Student: An arginine sits among acidic and oily side chains in the site on our target, ferritin heavy chain. A nanobody is modelled against that surface.

The target sequence is MQFLNQKTKDYLGKLFLHEMRNAYIYSYVSSYLATIGLEHFAEFFKLRSHEEFKHSEWVREFCEEKNILLDFGSPIEGFDYDLSLQPISAFTQLAYDVEMETNKLWDLFFKMVYEEGNSPLLITLAIKFQDEQNEETKWATDLMDYAENLGDDKSQWQRFDTSFDPHKYDA

The starting nanobody is DVQLVESGGGVVQPGGSLRLSCVASGYTNFINQIGWYRQAPGKEREKVAHIRTPTRIDYADSAKGRFTISRDESKNTVYLQMNSLRPEDTAAYYCRAWSTLRRLDYWGQGTLVTVSS

How do they meet?

Tutor: Every structure and binding effect here is a computed prediction, not a measurement. Numbering runs sequentially along each chain. That arginine is the target's Arg21, and the nanobody's CDR3 loop lies against it. CDR1 reaches the target's Glu101 and Leu105, while CDR2 reaches its Tyr96 and Glu148. Each trial modifies the best design so far, the incumbent.

Student: Does N29V+F30P+P54L+R56A reduce the binder's affinity?

Tutor: Yes, predicted affinity falls sharply. The binder's Asn29 only grazes the target, but its Phe30 packs against target Glu101 and Leu105, Pro54 rests on Tyr96, and Arg56 forms a salt bridge with Glu148. The variant has no reliable placement, and the loss can't be assigned to one substitution.

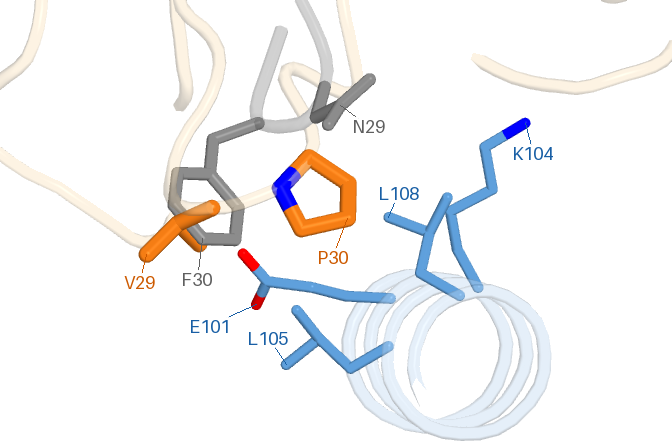
F30P and N29V near target Glu101, Lys104, Leu105 and Leu108, with old side chains gray, new ones orange and target residues blue. Throughout, dashed lines are the polar contacts of just the one model drawn; only those that persist from model to model count as bonds in the text.

Student: Does R102Y bind more tightly than the incumbent?

Tutor: No, much less tightly in the prediction, with no dependable pose. In CDR3, Arg102 hydrogen-bonds to target His18 and forms salt bridges with Glu77 and Glu101, despite lying near the positive Arg21. Tyrosine is uncharged, so losing those bridges is a likely cause.

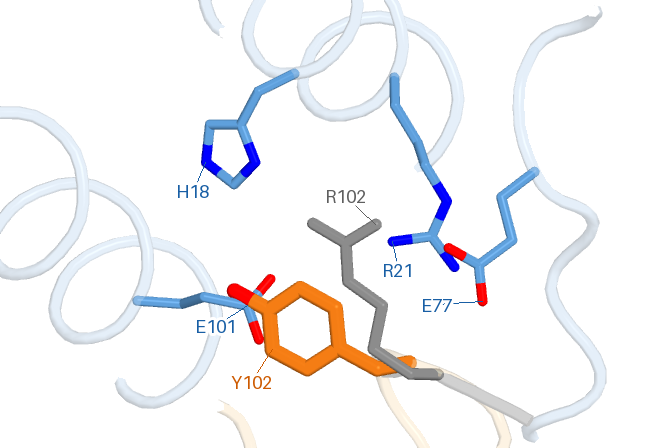
R102Y overlaid on the earlier pose, with target His18, Arg21, Glu77 and Glu101.

Student: What is the expected outcome of N29L+F30G+R56Y+D58S?

Tutor: Probably greatly diminished binding. Glycine removes the binder's Phe30 ring from target Leu105, and tyrosine gives up the salt bridge to Glu148. The binder's Asn29 and Asp58 have little or no contact to lose. With the new pose uncertain, these effects can't be separated.

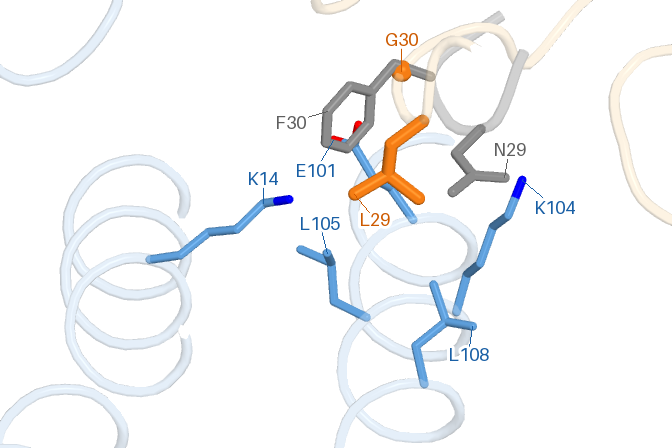
N29L and F30G near target Lys14, Glu101, Lys104, Leu105 and Leu108.

Student: Is F30L+T100F+L101Y+R103Q predicted to be an improvement?

Tutor: No, a large step backward. Besides Phe30, it alters three CDR3 contacts: Thr100 hydrogen-bonds to target Asp97, Leu101 packs on Asp97, Val98 and Glu101, and Arg103 pairs with Asp80. Two new rings may crowd the loop, though no convincing pose emerges to show it.

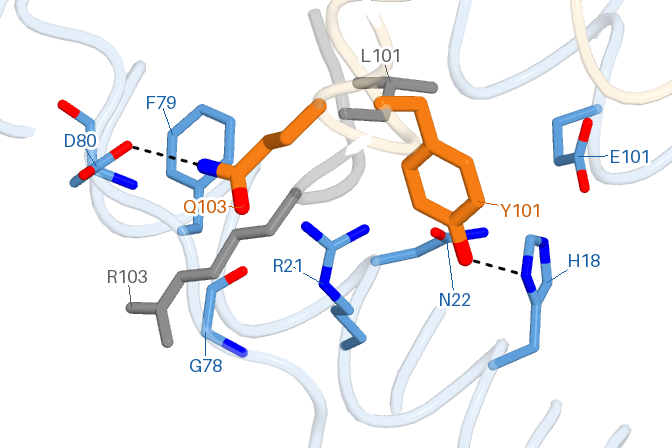
L101Y and R103Q near target His18, Arg21, Asn22, Asp80 and Glu101.

Student: Does F30H+R102K lower affinity?

Tutor: Yes, computed affinity drops steeply, and the placement becomes uncertain. Lysine keeps Arg102's charge but lacks its broad guanidinium group, which reaches target His18, Glu77 and Glu101 together. Histidine also puts a more polar ring by target Leu105, so either substitution could be responsible.

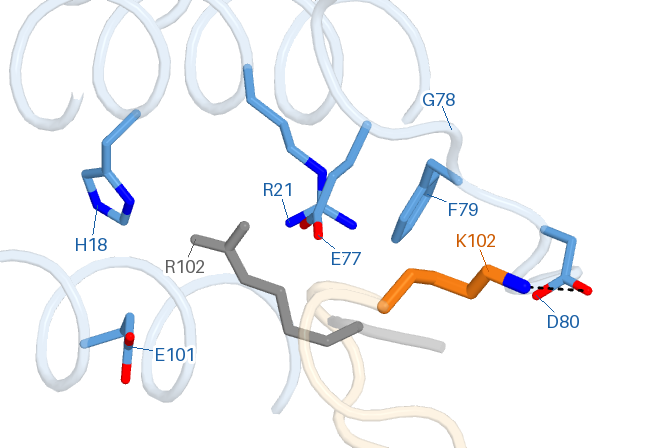
R102K near target His18, Arg21, Glu77, Asp80 and Glu101.

Student: Would T53I+L101I bind more tightly?

Tutor: No, it is predicted to bind less tightly, though the drop is milder than the earlier ones. The binder's Thr53 just brushes target Gln93 and Tyr96. Its Leu101 packs on Val98 and hydrogen-bonds through its backbone to Arg21. Isoleucine branches nearer the backbone and might disturb that fit, but the pose is unresolved and T53I may contribute.

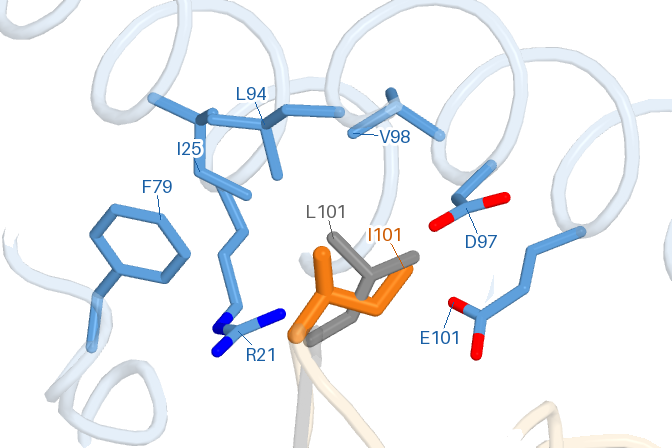
L101I near target Arg21, Ile25, Leu94, Asp97, Val98 and Glu101.

Student: What should we expect from N29F?

Tutor: Probably improved binding, and it becomes the incumbent. In CDR1, Asn29 scarcely reaches target Lys104 and Leu108. Phenylalanine packs against both and against Leu105, and its backbone hydrogen-bonds to Lys104. The ring plausibly covers an oily patch formed by the leucines and the lysine's carbon chain. The binder's Arg102 stops packing on Arg21, yet the design gains overall.

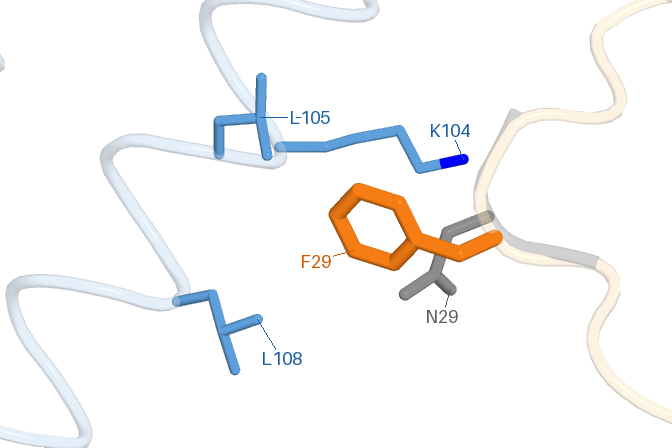
N29F beside target Lys104, Leu105 and Leu108.

Student: Does F29L+R52G+L101Q+R102E improve on that in the prediction?

Tutor: No, it falls far behind and finds no settled pose. The Phe29 ring goes, as does Arg52's salt bridge to target Asp97, and Leu101 turns polar. Glutamate at binder position 102 would face the target's Glu77 and Glu101, probably trading attraction for repulsion.

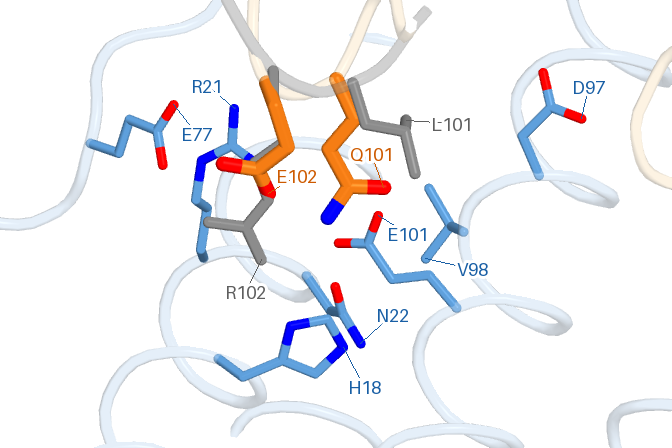
L101Q and R102E overlaid on the earlier pose, with target His18, Arg21, Glu77, Val98 and Glu101.

Student: Does R56Y cost affinity?

Tutor: No, predicted affinity seems steady, and the incumbent stays. In the incumbent, CDR2's Arg56 lies against target Met144 and forms salt bridges with Asp145 and Glu148. Tyrosine loses the bridges but packs on Tyr96 and Met144, while the binder's Pro54 gains contact with target Tyr96 and Met100. Packing appears to offset the lost charge pairing.

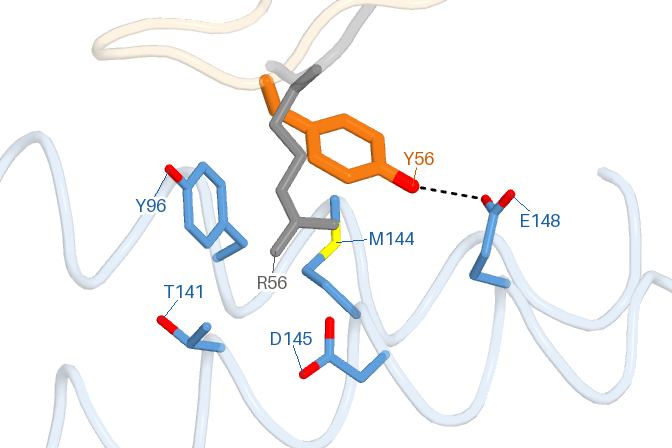
R56Y near target Tyr96, Thr141, Met144, Asp145 and Glu148.

Student: Does T55R+R56Y bind more tightly than the incumbent?

Tutor: Yes, more tightly in the model, and both substitutions carry forward. The binder's Thr55 has no lasting contact, whereas Arg55 takes over the bridges to target Asp145 and Glu148, and Tyr56 packs on Tyr96 and Met144. Since R56Y alone is neutral, adding the arginine seems to make the difference: the loop now has both packing and charge pairing. Elsewhere, Arg102 loses its packing on target Glu77 but keeps the salt bridge.

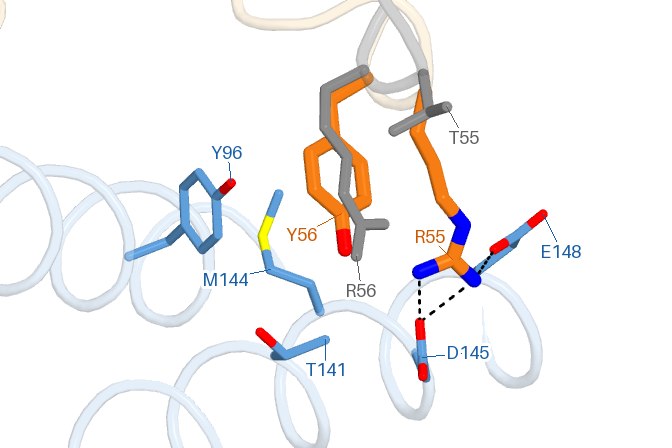
R56Y and T55R near target Tyr96, Thr141, Met144, Asp145 and Glu148.

Student: What is the expected outcome of F29D+F30P+W98E+R102Q?

Tutor: Probably much weaker binding, with no trustworthy pose. Both CDR1 phenylalanines leave the patch around target Leu105, and glutamine can't keep Arg102's salt bridges. The binder's Trp98 makes no steady target contact, so the contacts don't reveal its part.

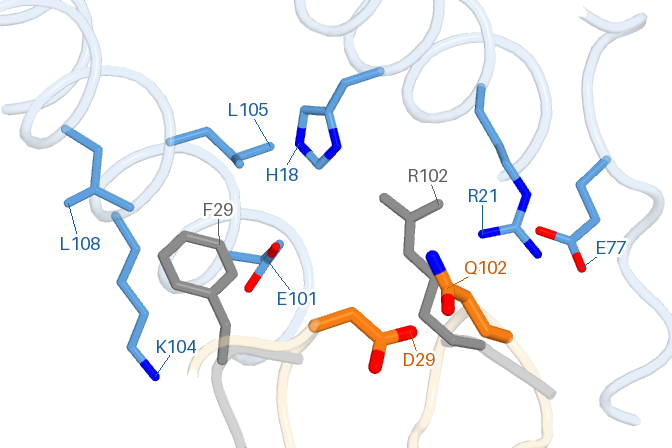
R102Q and F29D near target His18, Glu77, Glu101, Lys104, Leu105 and Leu108.

Student: Is T28Q+F29E+R55S+R102K a predicted improvement?

Tutor: No, a major setback, and its placement is doubtful. The binder's Thr28 has no regular contact, but glutamate brings charge to Phe29's oily patch, serine drops Arg55's bridges to target Asp145 and Glu148, and lysine replaces Arg102. Again, lysine isn't tested alone.

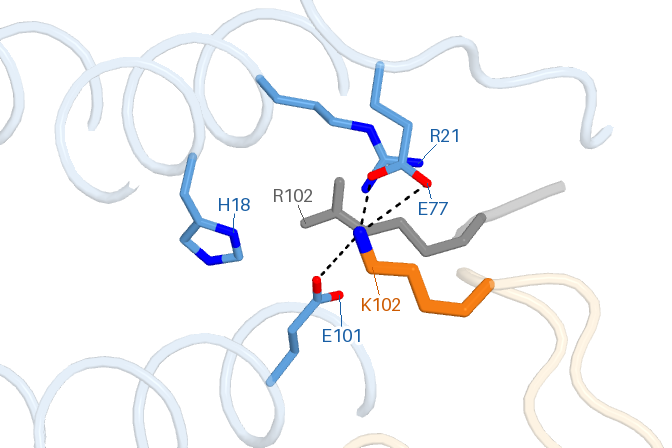
R102K near target His18, Arg21, Glu77 and Glu101.

Student: Does T100S+R103L reduce affinity?

Tutor: Yes, modelled affinity decreases greatly. The binder's Thr100 packs on target Tyr81, and serine lacks its methyl group. Arg103 lies along the target loop at Gly78 and pairs with Asp80, where leucine would put an oily group beside a charge. Either could matter, and no firm pose distinguishes them.

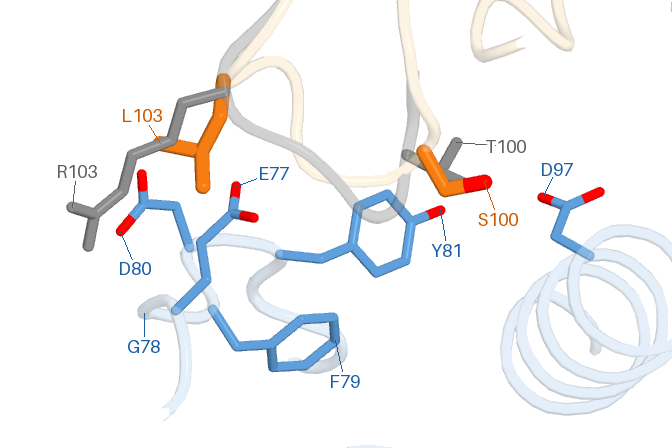
R103L and T100S overlaid on the earlier pose, with target Glu77, Gly78, Asp80, Tyr81 and Asp97.

Student: Would T53S+R55E+D58S+R102Y bind more tightly?

Tutor: No, far less tightly by prediction, and without a clear pose. The binder's Thr53 and Asp58 touch little or nothing. Glutamate at its position 55 would probably repel target Asp145 and Glu148, and R102Y is already heavily penalized alone.

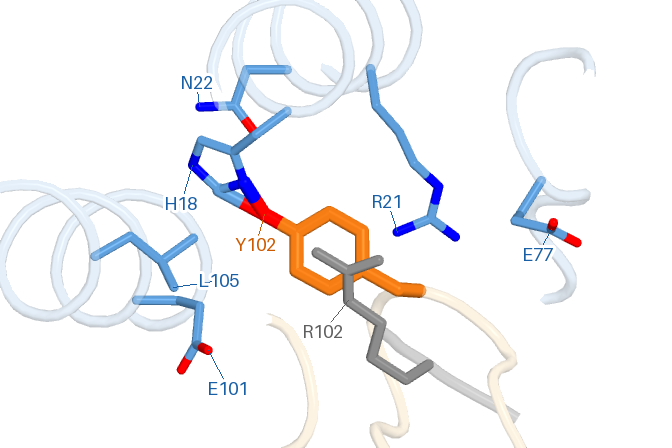
R102Y near target His18, Arg21, Asn22, Glu77, Glu101 and Leu105.

Student: What do you expect from I31E+N32H+L101W+R102E?

Tutor: Probably severely diminished binding. The binder's Ile31 skims target Lys104, and its Asn32 rests on Asp97. Tryptophan may be too bulky for Leu101's place against target Val98, while R102E reverses the charge facing two glutamates. These remain inferences, since the variant can't be placed with confidence.

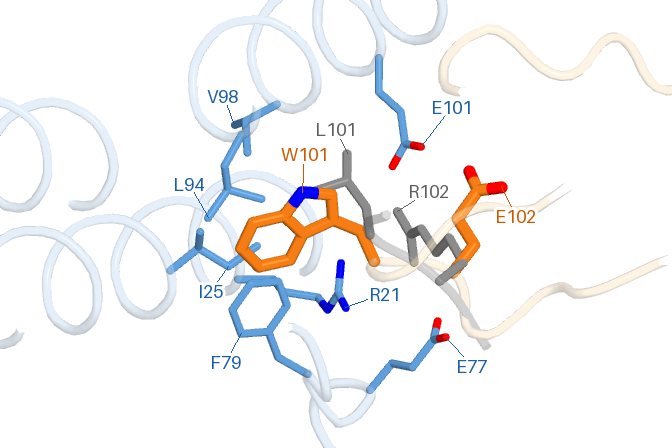
L101W and R102E overlaid on the earlier pose, with target Arg21, Ile25, Glu77, Leu94, Val98 and Glu101.

Student: Is F30Y+I34M+D58S+R103N predicted to be an improvement?

Tutor: Yes, an improvement, and all four carry forward. The binder's Tyr30 keeps Phe30's packing on target Glu101, loses Leu105 and adds a hydrogen bond to Lys14. Binder positions 34 and 58 have no steady contact before or after. Asn103 gives up Arg103's bridge to target Asp80 and backbone bond to Glu77, only grazing that loop. Elsewhere, Tyr56 gains a hydrogen bond to target Asp145, while Thr100 loses its bond and Arg52 its packing to Asp97. With such mixed changes, the contacts don't fully explain the gain, and no substitution can take sole credit.

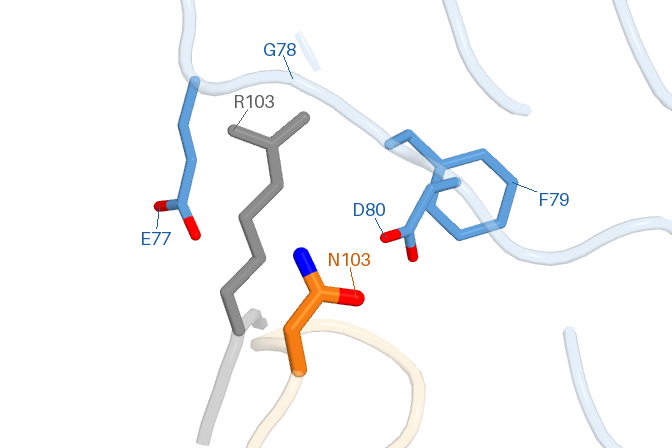
R103N beside target Glu77, Gly78, Phe79 and Asp80.

Student: Which design is best overall?

Tutor: That one, carrying N29F+F30Y+I34M+T55R+R56Y+D58S+R103N. Its interface is modelled confidently, and it is predicted to bind far better than the start.

Its sequence is DVQLVESGGGVVQPGGSLRLSCVASGYTFYINQMGWYRQAPGKEREKVAHIRTPRYISYADSAKGRFTISRDESKNTVYLQMNSLRPEDTAAYYCRAWSTLRNLDYWGQGTLVTVSS

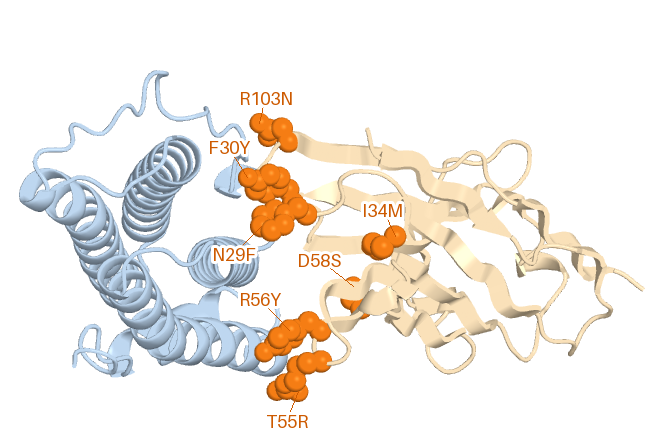
The final complex, with the target pale blue, the binder pale orange and side chains that differ from the start as orange spheres.

Student: What does this target want from a binder?

Tutor: In CDR1, the predictions favor phenylalanine at 29, over target Lys104, Leu105 and Leu108, and an aromatic ring at 30, where tyrosine can reach Lys14. In CDR2, they favor arginines at 52 and 55, facing target Asp97 and the Asp145 and Glu148 pair, with tyrosine at 56 against Tyr96 and Met144.

In CDR3, they favor keeping Thr100 on target Tyr81, Leu101 against Leu94 and Val98, and Arg102 between His18, Glu77 and Glu101. Arginine at 103 appears dispensable, at least alongside the other final substitutions.

Every variant replacing the binder's Leu101 or Arg102 fares worse, though only R102Y is tested alone. With the same caution about combined substitutions, the predictions argue against stripping the rings from CDR1, or placing acids at binder positions 55 and 102, where the target is already negative.